# Building a Helical Binder for a Dirigent Protein: Reading the Interface Step by Step

## The surface being covered

The binder covers a mixed surface of strands and loops: an exposed tryptophan, a methionine-rich loop, a small serine- and glycine-rich loop, and several charged side chains. It belongs to a dirigent protein from Triticinae, one of a plant family known for steering the stereochemistry of phenol coupling. The binder is a 63-residue minibinder made of helices. Everything said here about structure and binding comes from computation, not from the bench.

Target sequence: MLNMASHLTSASLATLLAAGMATVLFASAAHGVGTQGAPKHLHFYMHDSSTGPKPTTVLIANGTGQPLKGSGGSARFGDTMVMDDRLTEGPTPASRVVGRAQGFYVTASQGDPAVLLTMNVLLADGPYNGSSLAVMGRNNVMMPERELAVVGGTGVFRMATGYVLWKTASWREGSAVLELDAFVYVSPAAAGA

Starting binder sequence: RRKFEAYFDGADDKDRLAYLKKYFSDDELDDLYDELDDLGYSDDDADSILGAYLLMFLRPRRR

Predicted starting complex, target first:
């Protein structure tokens, strides 16, 4: 009976594939945040403009000393900028608005073109409407993708941790569109409420 | 032809390059793109870095 051997081979393969899938699922769960599971992933675009009649980012304090090397002669230790940028679902200005990024950054480096950035990411859409993330970190310009820490939040993000990866999606004179990927670990206490 | 100019061959890249030259000399752009190439960054990675540089230059300084 030729069909018996073929049938057993097919059943063995399906069993091996199912075991492999279970192993992958277990490994994924084991790599989640402790008892919290996998992080929530938020993705959006941030629109920054420093020119025109209504800039979203403004210099509020001049730094001192010599210009930082490699800054094109423009940045100084202590330069302080304040920002209030729209967040959108897609990369174009007409895309659906999902929130705002509000904060400031300071050239807190005497040598490198790097800033200390801190901002609130206010969500205005979907299940997170009215909640915010507190984001803070060192923005090193020489990194094509920069990482900032999620140091807390409000609402559904109370006591949250995590990180934000961001990069410049496009730019032109006086403006940039930034792409942000936030990976947020929600506290069991906040998630359970 | 300078090495950095190859990164600006697309449509409308002349305006972006002219903007960079307000802040960087040709020699500085050569040095920057040599460094980016030595680090093995893609064209998209290099463009992200340049965008981050320009976010630091929002206003003329007062003296």
């Amino acid at each position: 009976m030729l069909n018996m051997a073929s049938h057993l081979t097919s059943a063995s393969l399906a069993t091996l594939l199912a075991a492999g899938m279970a192993t992958v699922l277990f490994a994924s769960a084991a790599h989640g945040v402790g008892t919290q599971g996998a992080p929530k992933h938020l993705h959006f675009y941030m629109h920054d403009s420093s020119t025109g009649p209504k800039p979203t980012t403004v210099l509020i304090a001049n730094g001192t000393g010599q210009p930082l090397k490699g800054s094109g002669g423009s940045a100084r230790f202590g330069d302080t900028m304040v920002m209030d940028d729209r967040l959108t679902e897609g990369p174009t200005p007409a895309s659906r608005v999902v929130g705002r990024a509000q904060g400031f950054y300071v050239t807190a480096s005497q040598g490198d073109p790097a800033v200390l950035l801190t901002m609130n990411v206010l969500l205005a859409d979907g299940p997170y409407n009215g909640s915010s993330l507190a984001v803070m970190g060192r923005n090193n310009v020489m990194m094509p993708e920069r990482e900032l820490a999620v140091v807390g939040g409000t609402g559904v993000f109370r006591m949250a941790t995590g990180y934000v990866l961001w990069k410049t999606a496009s730019w032109r004179e006086g403006s940039a569109v930034l792409e942000l990927d936030a990976f947020v670990y929600v506290s069991p206490a906040a998630a359970g409420a | 032809r300078r090495k950095f100019e190859a990164y600006f061959d697309g449509a409308d890249d002349k305006d972006r390059l002219a903007y960079l030259k307000k802040y960087f000399s040709d020699d500085e752009l050569d040095d920057l793109y040599d460094e980016l190439d030595d680090l093995g960054y893609s064209d998209d990675d290099a463009d992200s870095i340049l965008g981050a540089y320009l976010l630091m230059f929002l206003r003329p300084r007062r003296r």

In the starting model, the binder's helix 2 lies along W171 and E173 of the target, with R16, Y19 and L20 on the tryptophan and K22 in a salt bridge with E173. Helix 4 does most of the remaining work. Its D47 sits at W171, I49 reaches M142, M143 and P144, A52 and M56 touch V141, and L55 covers D48, A176 and L178. Farther along, F57 meets S71 and A75, and R61 pairs with D79.

Each step below tries a set of mutations on the current lead, which at first is this starting design.

## W171, E173 and the methionine loop

Step 1 is K22E/D47P/L55F. Against the current lead, the variant is predicted to lose on affinity by a wide margin, so the lead stays. K22 had its salt bridge with the target's E173, D47 held W171 through both backbone and side chain, and L55 packed on D48, A176 and L178. The model finds no reliable placement for the variant. One likely factor is charge, since E22 would set a negative group against E173.

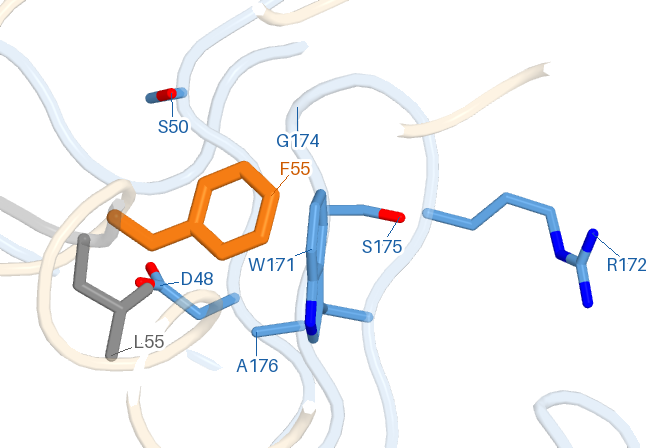
Close-up of L55F, with the old side chain in gray, the new one in orange and the target's D48, S50, W171, R172, G174, S175 and A176 in blue. Dashes in these pictures mark polar contacts in a single prediction; the discussion ignores those that don't recur across predictions.

Step 2 is L32W/Y41E/L55F. Versus the current lead, it is predicted to bind worse, and the lead is unchanged. L32 on helix 3 rested on the target's M142, and the loop residue Y41 on P144; L55 is the same leucine as before. Again the variant's pose is too uncertain to read new contacts. Y41E probably hurts, because a charged side chain replaces an aromatic ring against a proline.

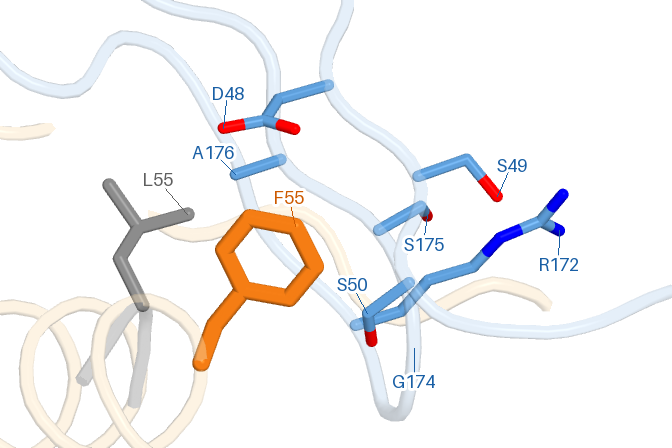
Close-up of L55F beside the target's D48, S49, S50, R172, G174, S175 and A176.

Step 3 is I49M/A52K/R63F. Binding of the binder after these mutations is predicted to be far worse than that of the current lead, which is kept. I49 packed on M142, M143 and P144, A52 on V141, while R63 sat near the like-charged R76 of the target. The pose is lost here too. A52K may be costly, as a long, charged lysine takes the place of a small alanine beside a valine.

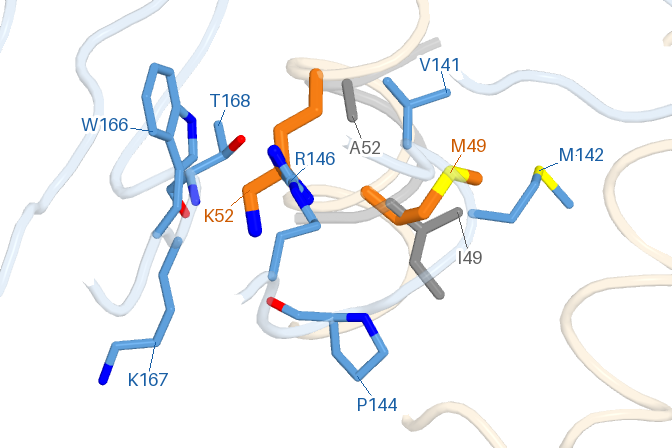
Close-up of I49M and A52K beside the target's V141, M142, P144, R146, W166, K167 and T168.

Step 4 is R16D/G51I/M56S. Together these are predicted to weaken binding to the target severely, and the lead stands. The R16 side chain hydrogen-bonded to the backbone of W171 and packed on that residue, G51 made only slight contact with T168 and W171, and M56 packed on V141. No dependable pose remains. Size may matter at position 51, where isoleucine needs room that glycine did not.

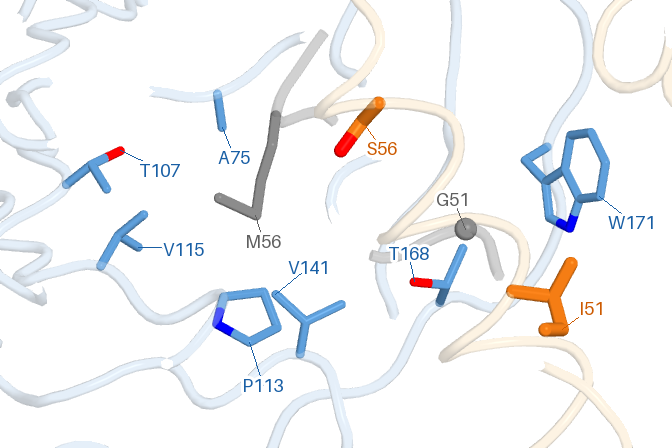
Close-up of M56S and G51I, laid onto the earlier design's pose, near the target's A75, T107, P113, V115, V141, T168 and W171.

## The serine loop and the end of helix 4

Step 5 is F57Y/P60S/R62Q. Against the current lead, this variant is predicted to win on affinity, and it becomes the new lead. Y57 now packs on S74 instead of S71 and A75. P60 had no steady contact, whereas the S60 side chain hydrogen-bonds to the backbone of S74 and packs on A75. R62 only grazed the target's N62; Q62 hydrogen-bonds to the backbone of S50 and L59. The whole pose shifts, bringing Y19 onto R172 and Y23 onto E173, while S48 gives up its hydrogen bonds to P144 and T168. Polar side chains at 60 and 62 plausibly suit the exposed backbone here.

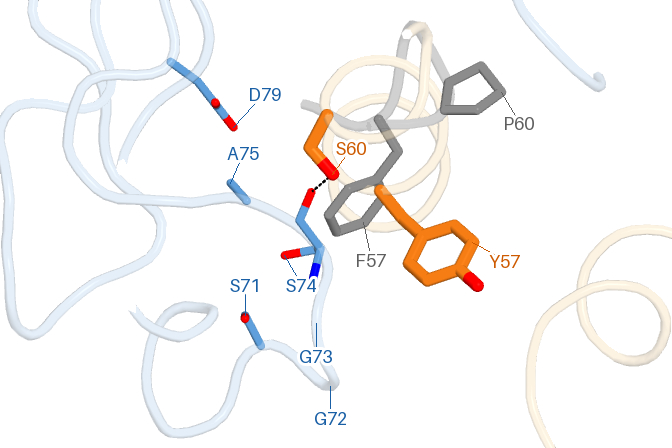
Close-up of F57Y and P60S beside the target's S71, G72, G73, S74, A75 and D79.

Step 6 is Y19H/S48Y/L55E. Versus the current lead, it is predicted to bind far worse, so nothing is carried forward. Y19 packed on R172 and E173, S48 lightly touched P144 and T168, and L55, after the shift, packed on G174, S175 and A176. The variant has no trustworthy pose. E55 may be poorly placed because the target's acidic D48 is close by.

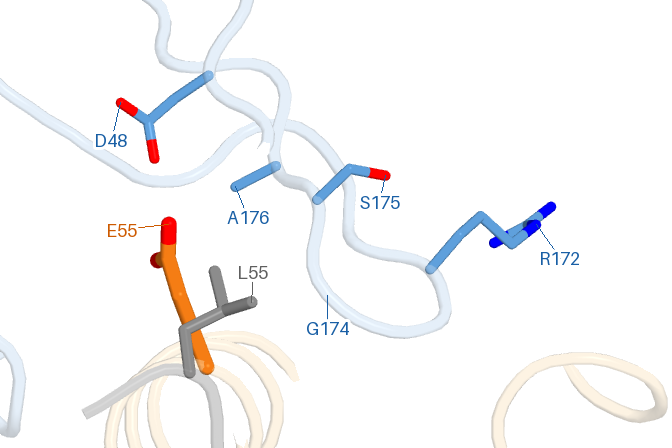
Close-up of L55E beside the target's D48, R172, G174, S175 and A176.

Step 7 is L36P/S60V/R63Y. Binding of the binder after these changes is predicted to be worse than that of the current lead, which remains in place. The pose can be read this time. P36 gains packing on M142, but V60 exchanges the hydrogen bond to S74 and the packing on A75 for contact with D79. Y63 keeps L59 and loses N62. Elsewhere, R16 regains W171's backbone, while Y19 leaves R172 and Y23 leaves E173. A likely cost is V60, a greasy side chain set against an acid.

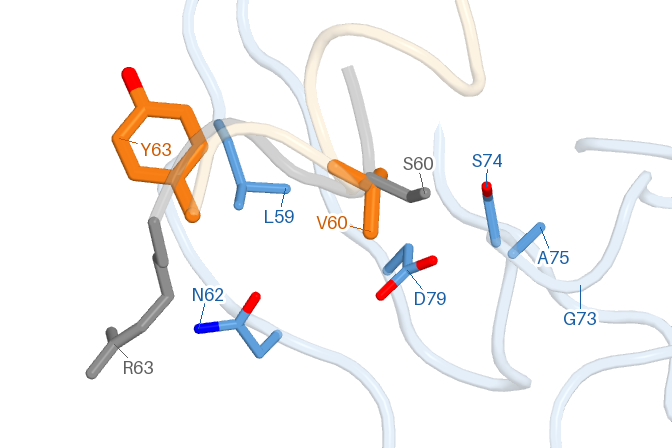
Close-up of S60V and R63Y beside the target's L59, N62, G73, S74, A75 and D79.

Step 8 is S48V/I49S/M56Y. The combination is predicted to weaken binding to the target greatly, and the lead holds. S48 made light contact with P144 and T168, I49 packed on M142, M143 and P144, and M56 packed on S74, A75, P113 and V141. The new pose is unreliable. I49S probably matters, as serine is small and polar where the loop offers greasy methionines.

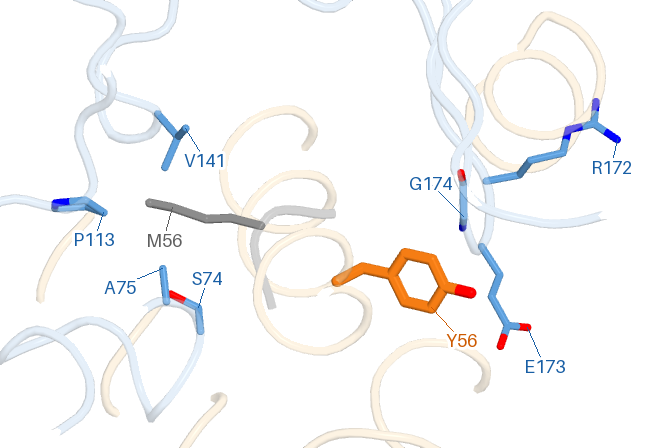
Close-up of M56Y, laid onto the earlier design's pose, near the target's S74, A75, P113, V141, R172, E173 and G174.

## Helix 4 between W171 and D48

Step 9 is D47L/I49V/Y57L. Against the current lead, the variant is predicted to win on affinity and takes over as lead. L47 keeps the backbone hydrogen bond to W171 and swaps the side-chain one for packing on the same tryptophan. V49 still covers M142, M143 and P144, and L57 reaches S71 as well as S74. Y53 gains P113 and V141, though A52 loses V141 and L54 loses W171. A nonpolar leucine against the tryptophan may be part of the gain.

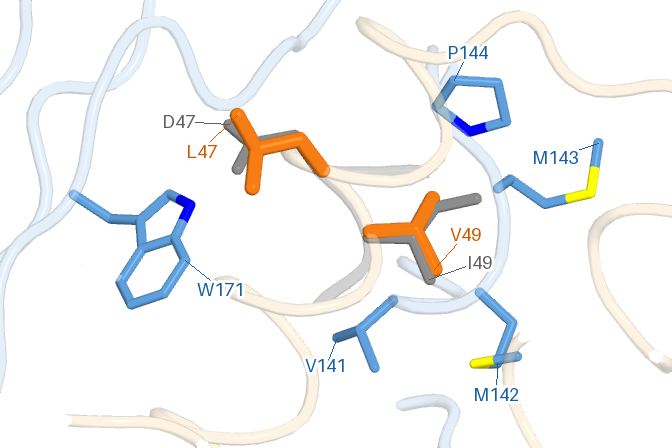
Close-up of I49V and D47L beside the target's V141, M142, M143, P144 and W171.

Step 10 is D15E/Y19F/S48D. Versus the current lead, it is predicted to bind worse, and the lead stays. Position 15 has no steady contact before or after. F19 packs on W171 and E173 where Y19 packed on R172 and E173. The S48 side chain had a hydrogen bond to the backbone of T168; its aspartate replacement only packs on T168. That lost bond may contribute, but the contacts do not settle the matter.

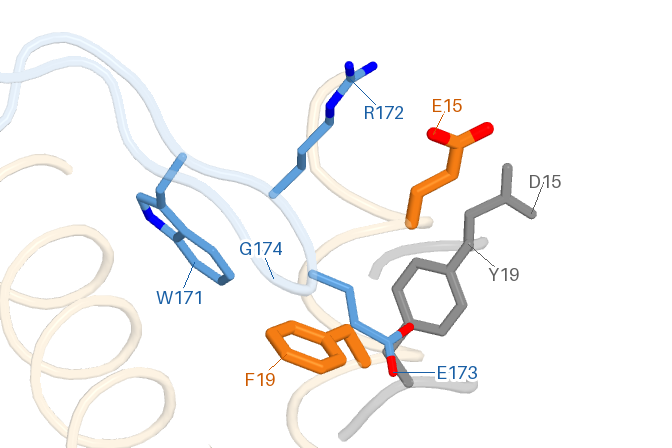
Close-up of Y19F and D15E beside the target's W171, R172, E173 and G174.

Step 11 is R16K/L55R/R59A. Binding of the binder after these mutations is predicted to be better than that of the current lead, so this is the new lead. K16 packs on W171 just as R16 did. L55 leaves G174, S175 and A176, and R55 instead forms a salt bridge with the target's D48. R59 had held that same acid, along with S50 and Y105, and A59 makes only light contact. K22 also packs on E173 and L58 on T51, while S48 loses T168. R55 suits D48 by charge, but since this salt bridge replaces another, the contacts do not fully explain the gain.

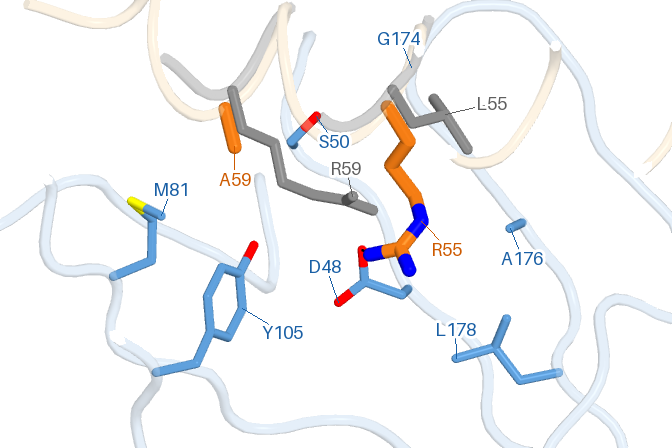
Close-up of L55R and R59A beside the target's D48, S50, M81, Y105, G174, A176 and L178.

Step 12 is K22Y/L36I/R63N. The set is predicted to weaken binding to the target heavily, and the lead is retained. K22 had its salt bridge with E173, L36 packed on M142, and R63 combined a salt bridge with D79, hydrogen bonds to N62 and the backbone of S74, and packing on L59, N62 and R76. No firm pose replaces these. The loss of two positive charges facing E173 and D79 is a reasonable suspect.

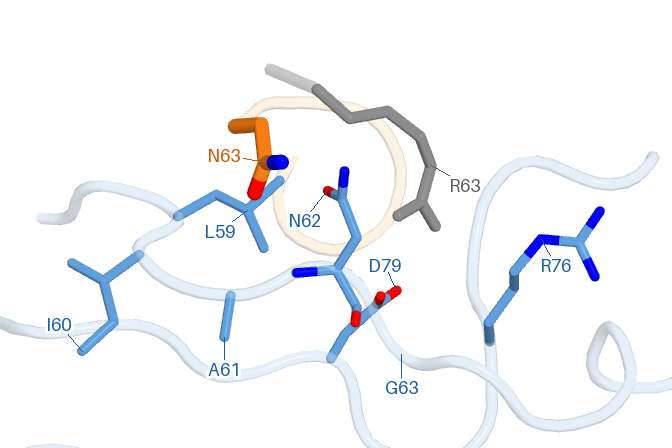
Close-up of R63N, laid onto the earlier design's pose, near the target's L59, I60, A61, N62, G63, R76 and D79.

## The V141 strand edge and the E173 corner

Step 13 is E28Q/A52S/L58A. Against the current lead, this variant is predicted to win on affinity, and it becomes the lead. Q28 brushes G70 and G72 where E28 had no steady contact. S52 packs on V141 and hydrogen-bonds to R146 and T168, all of which A52 only skimmed. A58 gives up L58's packing on T51 and E173, and Y53 loses its hydrogen bond to the backbone of G70. Serine's small polar side chain seems well matched to R146 and T168.

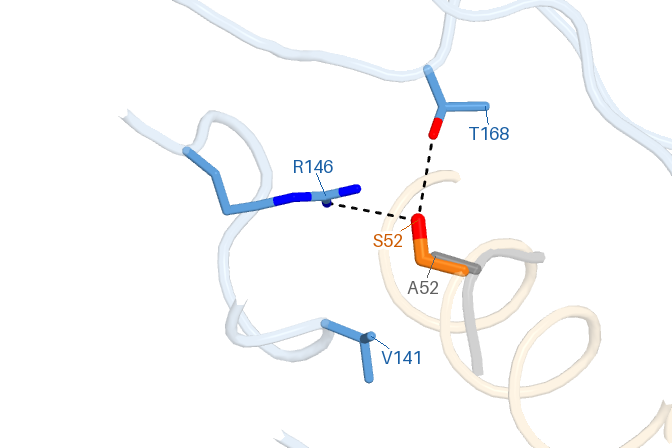
Close-up of A52S beside the target's V141, R146 and T168.

Step 14 is K22N/V49L/L57S. Versus the current lead, it is predicted to bind far worse, and the lead is kept. K22 paired with E173, V49 packed on M142, M143 and P144, and L57 on S71 and S74. The variant's pose cannot be trusted. K22N likely costs something, since asparagine has no charge to offer E173.

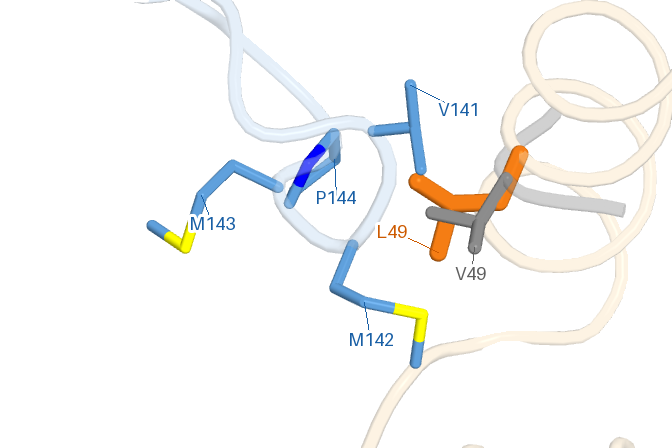
Close-up of V49L beside the target's V141, M142, M143 and P144.

Step 15 is Y23R/F24I/L36Y. Binding of the binder after these mutations is predicted to be far worse than that of the current lead, which is again retained. R23 turns Y23's hydrogen bond with E173 into a salt bridge, but K22 loses both its salt bridge and its packing there, and Y19 leaves R172. I24 drops the slight touch on G70, Y36 still packs on M142, and Y53 recovers G70's backbone. R23 and K22 may be competing for one acid, though that hardly accounts for so large a drop.

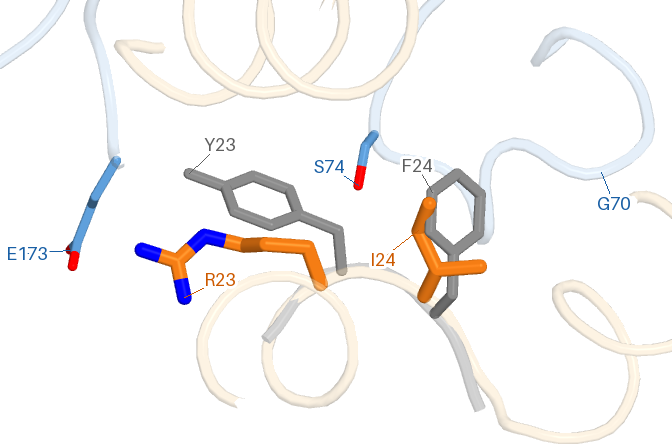
Close-up of Y23R and F24I beside the target's G70, S74 and E173.

The best design overall is therefore the lead from step 13, predicted to bind far better than the starting design.

Final binder sequence: RRKFEAYFDGADDKDKLAYLKKYFSDDQLDDLYDELDDLGYSDDDALSVLGSYLRMLAASRQR

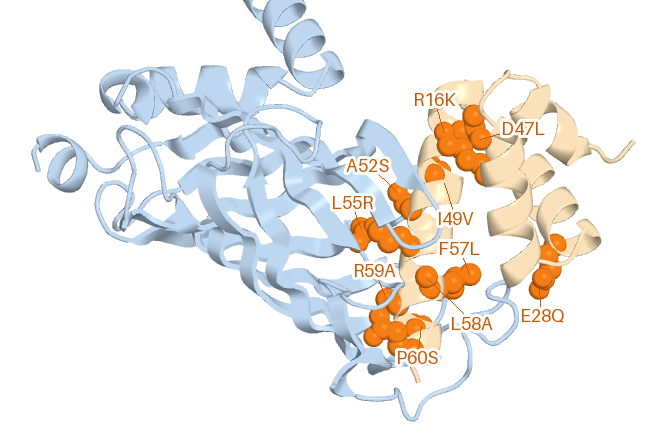
The whole final complex, with the target in pale blue, the binder in pale orange and the side chains that differ from the start as orange spheres.

## What this target wants from a binder

Mutations came in threes, so these lessons are what the predictions favor, not isolated effects. At E173, they favor a lysine at binder position 22; glutamate, tyrosine and asparagine there all appear in losing sets. At W171, leucine at 47 works alongside a backbone hydrogen bond, and position 16 accepts arginine or lysine, while aspartate sits in a losing set.

The M142–P144 loop favors a compact, branched, greasy side chain at 49: isoleucine or valine, with methionine, leucine and serine all in losing sets. Next to V141, R146 and T168, position 52 favors small serine over long, charged lysine. Near D48, arginine at 55 is favored, and phenylalanine and glutamate are best avoided.

Around the serine loop, position 57 accepts phenylalanine, tyrosine or leucine, but serine appears only in a losing set. Serine at 60 and glutamine at 62 supply useful polar contacts, and arginine at 63 is worth keeping for D79. Above all, avoid placing acids near E173 or D48, and avoid adding a new charge that pulls an existing partner away.